# Nanobody variants against a bacterial SH3 domain-containing protein

The target was a bacterial SH3 domain-containing protein, or possibly a single domain of it. Its binding site lay mainly across beta strands and nearby loops, combining exposed backbone, hydrophobic side chains and several glutamates.

Target sequence: MESKEMTATRKESVIGLVSNCANLRVRKEPDDKAEVLGTIPVDTEVMIEEDEPSSEFYKVFTASGLEGFCMKQFITV

Starting nanobody (VHH) sequence: EVQLVESGGGVVQPGGSLRLSCAASGFTSGPILMYWYRQAAGIERELIASISYGGSAFYVDSVKGRFTISRDNSENTMYLQMNSLRAEDTGLYYCAAKTHVGPNRYYEYWGQGTLVTVSS

All structures and binding effects described here were computed, and none was measured. Residues are numbered sequentially along each chain, without an antibody numbering scheme. Each candidate was made by mutating the running best, initially the starting nanobody, and was compared with it.

1. Asn104 to Phe with Glu108 to Asp, both in CDR3, gave much lower predicted affinity. The original residues had formed backbone hydrogen bonds with target Ile15 and Lys11, respectively. No reliable bound structure emerged, so the fate of those bonds was unknown, and this candidate could not separate the two mutations.

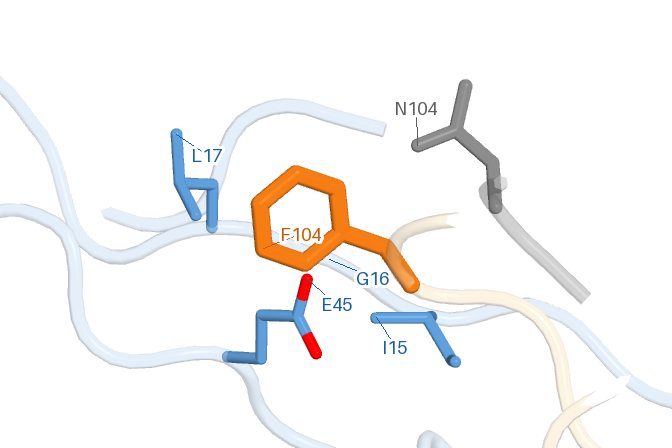
Asn104 to Phe, overlaid on the earlier pose near target Ile15, Leu17 and Glu45, with the old side chain gray, the new one orange and target residues blue. In every panel, a dashed line is a polar contact in that particular model; the discussion ignores those that don't recur across predictions.

2. Ile32 to Met in CDR1 and Ser52 to Leu in CDR2 together lowered predicted affinity. Ile32 had rested against target Ala63, and Ser52 against target Ser64. Longer side chains may have fitted this target loop poorly, but the complex was too uncertain to show it.

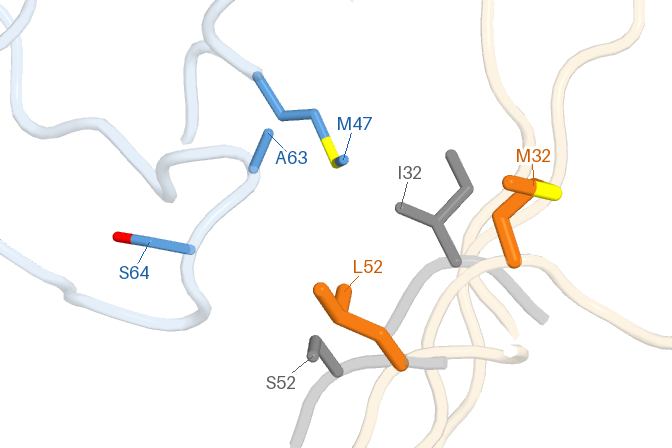
Ile32 to Met and Ser52 to Leu beside target Met47, Ala63 and Ser64.

3. With Ile32 to Val and Ser52 to Gln, predicted affinity was far lower. Valine shortened the side chain that had met target Ala63, while glutamine lengthened the one beside target Ser64. Either could have spoiled the fit to the loop, although the new contacts could not be established.

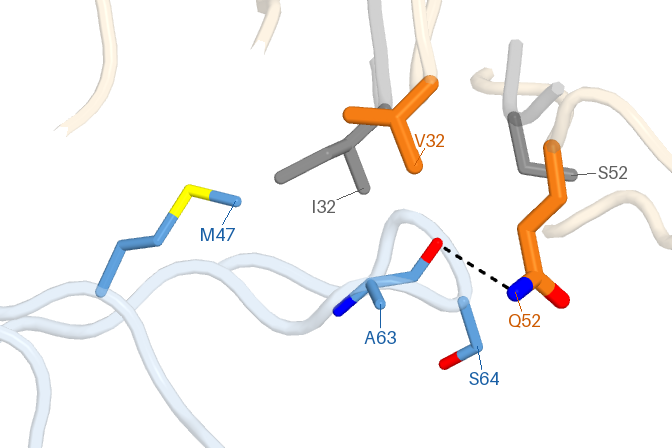
Ile32 to Val and Ser52 to Gln beside target Met47, Ala63 and Ser64.

4. Val101 to Asn, alone in CDR3, yielded lower predicted affinity. Valine had lain against target Glu12. Asparagine offered a polar amide in place of that nonpolar surface, but without a dependable pose, the contacts could not explain the decline.

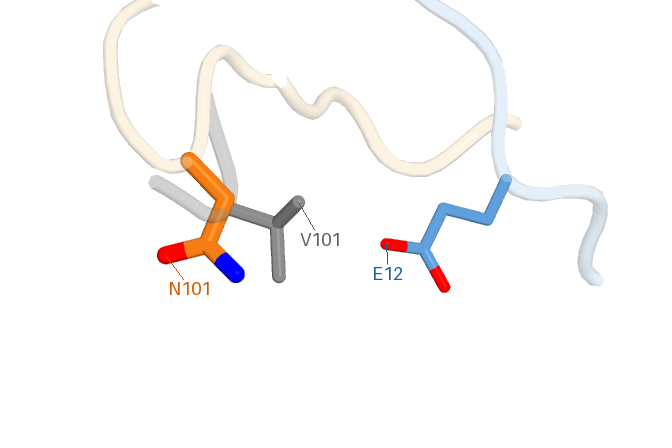
Val101 to Asn, overlaid on the earlier pose beside target Glu12.

5. Phe58 to Leu in CDR2 plus Tyr106 to Ile in CDR3 lowered predicted affinity sharply. Phe58 had covered target Ser64, Gly65 and Leu66. Tyr106 had nestled among target Ser13, Val14, Ile15, Met47 and Ile48, hydrogen bonding to the backbones of Ser13 and Ile48. The candidate could not be placed reliably. Losing tyrosine's ring and hydroxyl was a plausible cause, though inseparable from the loss of Phe58.

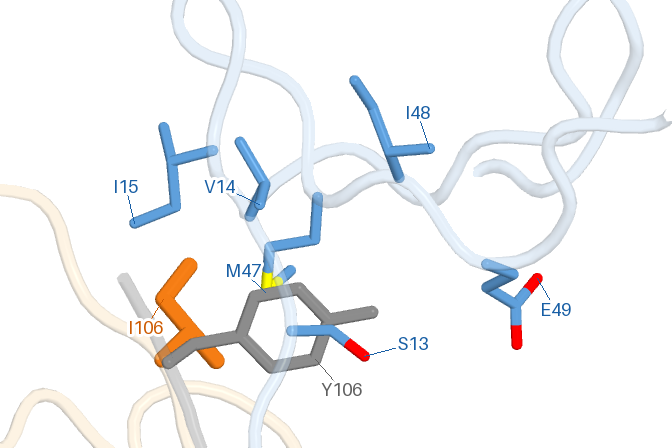
Tyr106 to Ile, overlaid on the earlier pose among target Ser13, Val14, Ile15, Met47 and Ile48.

6. For Asn104 to Met with Tyr106 to Glu, predicted affinity was much lower. Both CDR3 positions had paired with the target's backbone, at Ile15 and Ser13. No clear binding mode remained. Glutamate would have brought a charge to tyrosine's largely hydrophobic patch, a likely penalty, but methionine may also have contributed.

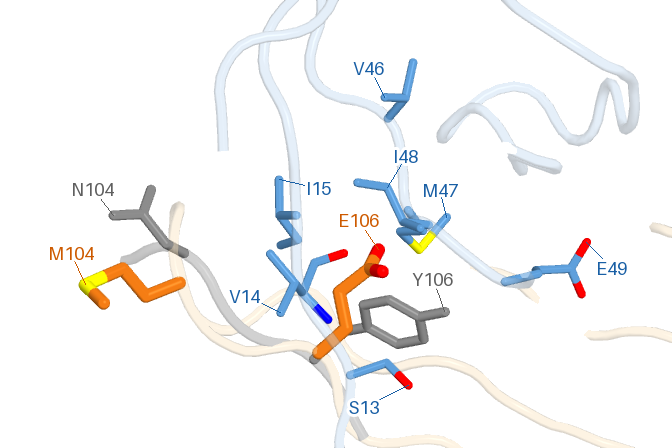
Asn104 to Met and Tyr106 to Glu, overlaid on the earlier pose near target Ser13, Ile15, Met47 and Ile48.

7. Glu108 to Asp by itself made predicted affinity far lower. Glu108 had bonded through its backbone to target Lys11, with its charge close to the similarly negative target Glu49. Aspartate kept that charge on a shorter side chain. The pose was uncertain, and the old contacts gave no clear reason for so large a loss.

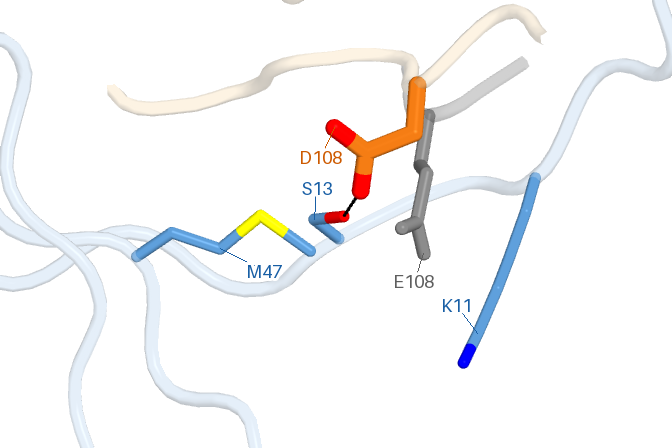
Glu108 to Asp near target Lys11, Ser13 and Met47.

8. The CDR3 pair Lys98 to Asn and Tyr107 to Asn had much lower predicted affinity. Lys98 had reached across target Met47 and Phe61 and formed a salt bridge with Glu49, while Tyr107 had leaned on target Arg10 and Glu12. Short, neutral asparagines probably could replace neither the charge nor the broad contact surfaces, though no trustworthy complex confirmed this.

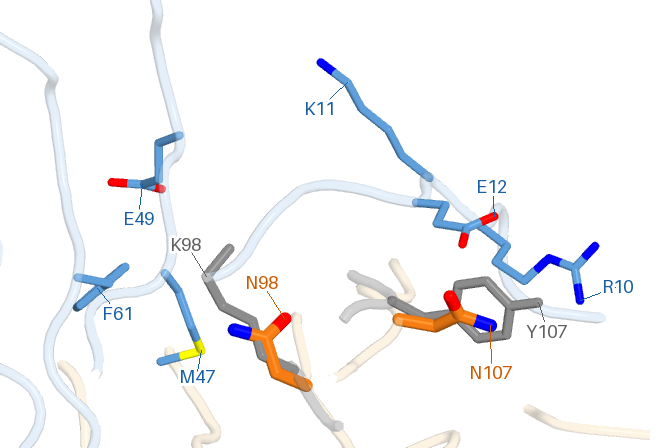
Lys98 to Asn and Tyr107 to Asn, overlaid on the earlier pose near target Arg10, Glu12, Met47, Glu49 and Phe61.

9. Combining Phe58 to Asn with Asn104 to Trp left predicted affinity far lower. One mutation removed the ring lying over target Ser64, Gly65 and Leu66, and the other added bulk beside the backbone bond to target Ile15. Lost packing or an altered CDR3 shape might have been responsible, but the bound arrangement was unresolved.

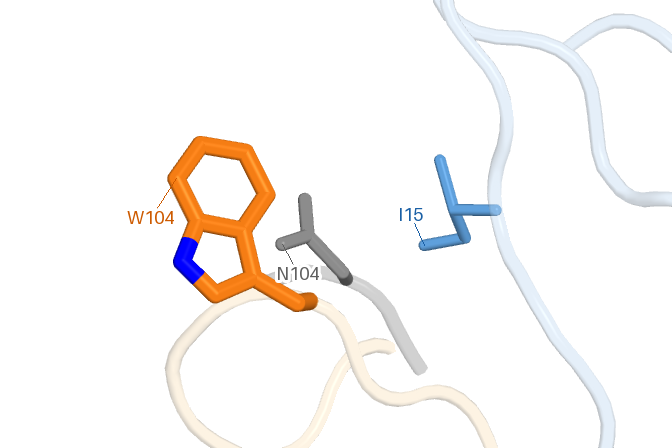
Asn104 to Trp, overlaid on the earlier pose beside target Ile15.

10. Tyr53 to Asp in CDR2 with Glu108 to Asp in CDR3 gave much higher predicted affinity, and this candidate became the running best. Neither residue at position 53 touched the target consistently. Asp108 kept the backbone bond to target Lys11 and stayed near target Glu49, while binder Phe58 lost contact with target Ser64. Candidate 7 differed only in retaining Tyr53, so Asp53 evidently made the difference, at least alongside Asp108. The contacts did not explain why.

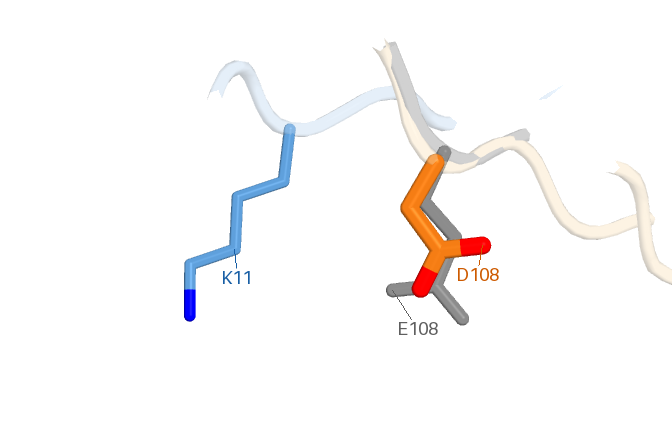
Glu108 to Asp beside target Lys11.

11. After Val101 to Ser and Tyr107 to Ala, predicted affinity was far lower. Both original CDR3 side chains had touched target Glu12, and Tyr107 had also met target Arg10. The smaller replacements may have left that strand poorly covered, although their placement was uncertain.

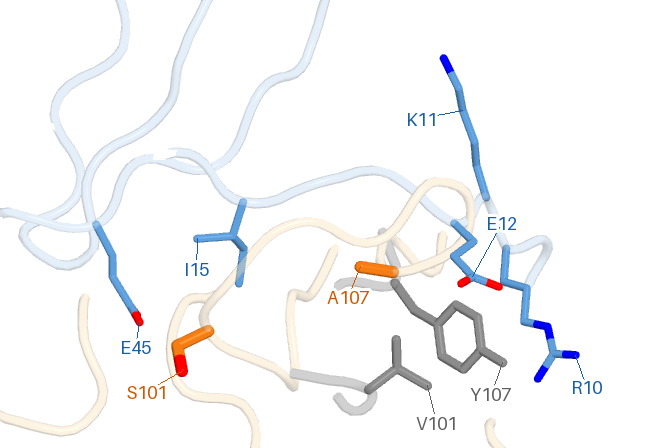
Val101 to Ser and Tyr107 to Ala, overlaid on the earlier pose near target Arg10, Lys11 and Glu12.

12. Ser50 to Gln in CDR2 and Arg105 to His in CDR3 greatly lowered predicted affinity. Ser50 had fitted against target Phe61 and Gly65, hydrogen bonding to the latter's backbone. Arg105 had contacted target Val14 and formed a salt bridge with Glu12. No convincing pose was obtained. Glutamine may have been too large, and the mostly neutral histidine was unlikely to preserve the bridge.

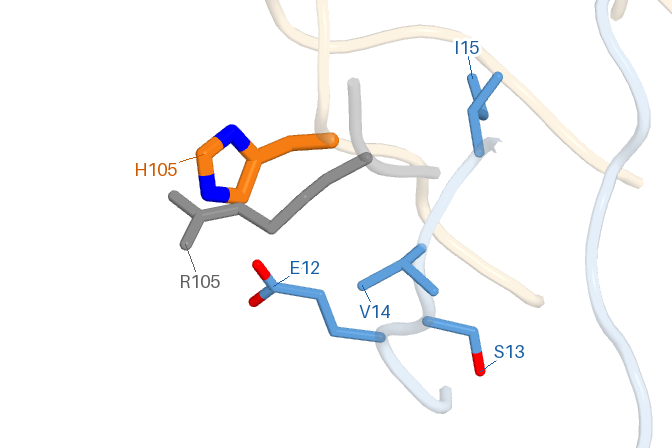
Arg105 to His, overlaid on the earlier pose along target Glu12, Ser13, Val14 and Ile15.

13. Val101 to Asn, now alongside Asp53 and Asp108, produced higher predicted affinity and was carried forward. Valine's packing against target Glu12 gave way to a hydrogen bond, while binder Arg105 lost its salt bridge to that glutamate. An amide suits a carboxylate partner, but the same mutation had lowered predicted affinity in candidate 4. Its benefit therefore appeared to depend on the rest of the nanobody.

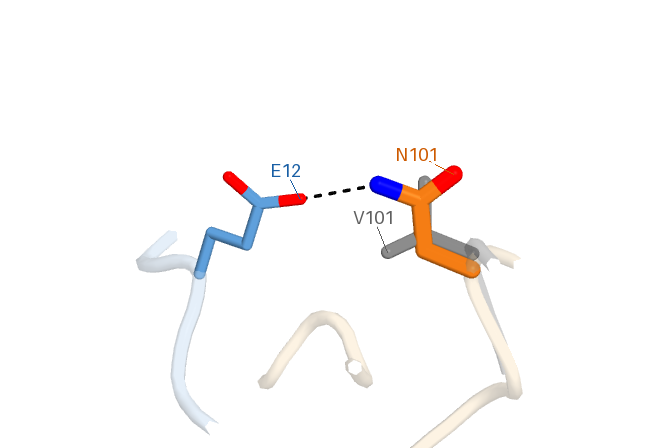
Val101 to Asn beside target Glu12.

14. With Leu33 to Val in CDR1, predicted affinity was much lower. Leucine had spanned target Phe61 and Ala63, whereas valine reached only Phe61. Elsewhere, binder Val2 lost its backbone bond to target Ala8. Binder Tyr35 gained contact with target Phe61, and binder Tyr37 a hydrogen bond to target Glu67, but these apparently did not make up for the losses.

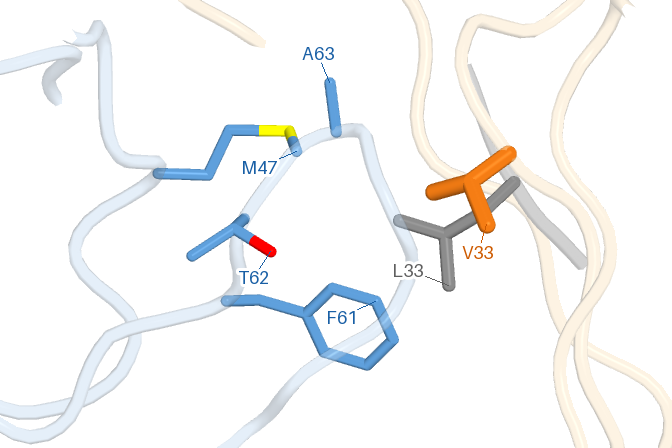
Leu33 to Val near target Met47, Phe61 and Ala63.

15. Tyr107 to Ser together with Asp108 to Ser resulted in far lower predicted affinity. Where tyrosine had lain against target Arg10 and Glu12, serine only grazed them and Lys11. Ser108 kept the backbone bond to target Lys11 and removed the like charge near Glu49. Binder Ser50, Ser52 and Arg105 also lost contact with target Phe61, Ser64 and Glu12, respectively. Reduced packing seemed to outweigh any relief of repulsion.

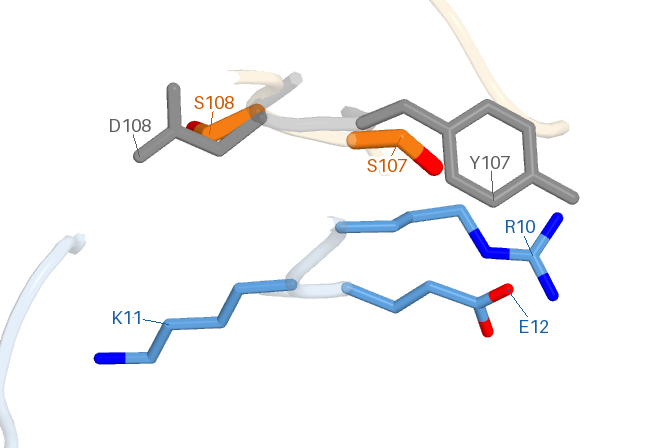
Tyr107 to Ser and Asp108 to Ser along target Arg10, Lys11 and Glu12.

16. Phe58 to Val in CDR2 plus Tyr109 to Trp in CDR3 brought higher predicted affinity, and both were kept. Position 58 shifted its contact from target Leu66 to Gly65. Tryptophan met target Ala8 and Arg10 as tyrosine had, perhaps covering them more fully. Binder framework Arg45 gained a salt bridge with target Glu49, while binder Ser52 lost contact with target Ser64. Neither mutation was tested alone, so neither could take the credit.

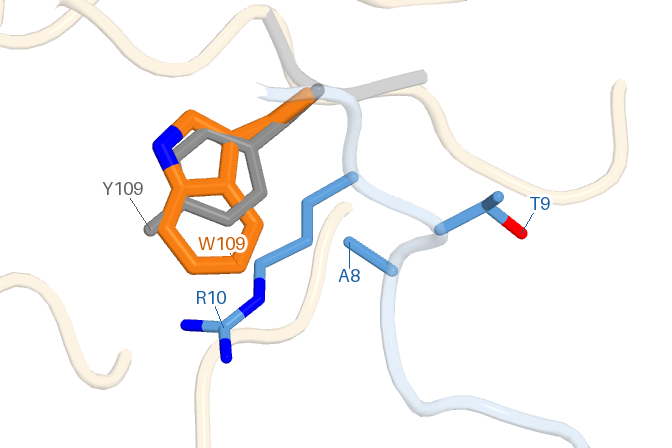
Tyr109 to Trp beside target Ala8, Thr9 and Arg10.

Candidate 16 was the overall best, carrying Tyr53 to Asp, Phe58 to Val, Val101 to Asn, Glu108 to Asp and Tyr109 to Trp. Its predicted affinity was much higher than the starting nanobody's, and its interface was modelled with confidence.

Final sequence: EVQLVESGGGVVQPGGSLRLSCAASGFTSGPILMYWYRQAAGIERELIASISDGGSAVYVDSVKGRFTISRDNSENTMYLQMNSLRAEDTGLYYCAAKTHNGPNRYYDWWGQGTLVTVSS

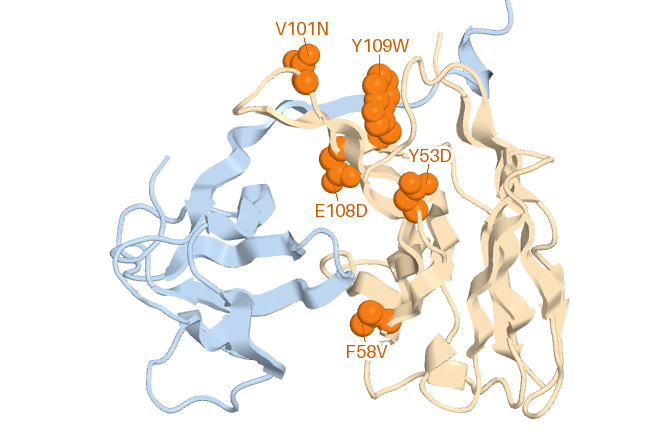
The final complex, with the target pale blue, the binder pale orange and side chains that differ from the start as orange spheres.

Overall, the predictions favored a binder running along the target's exposed strand, with binder positions 104, 106, 108 and 110 making backbone bonds to target Ile15, Ser13, Lys11 and Thr9. Aromatic binder side chains accompanied this pairing: Tyr106 among target Val14, Ile15, Met47 and Ile48, Tyr107 over Arg10 and Glu12, and Trp109 over Ala8 and Arg10. Positive binder residues Lys98 and Arg45 complemented target Glu49. Around target Phe61 and the following loop, the favored binder kept hydrophobic Ile32 and Leu33 and small serines at 50 and 52, and accommodated valine at 58.

The predictions disfavored shortening Leu33, as well as every paired mutation that removed the ring at 106 or 107, enlarged 50, 52 or 104, or removed the charge at 98 or 105. Two choices depended on context: Asp108 was favored only together with Asp53, and Asn101 only once both were present.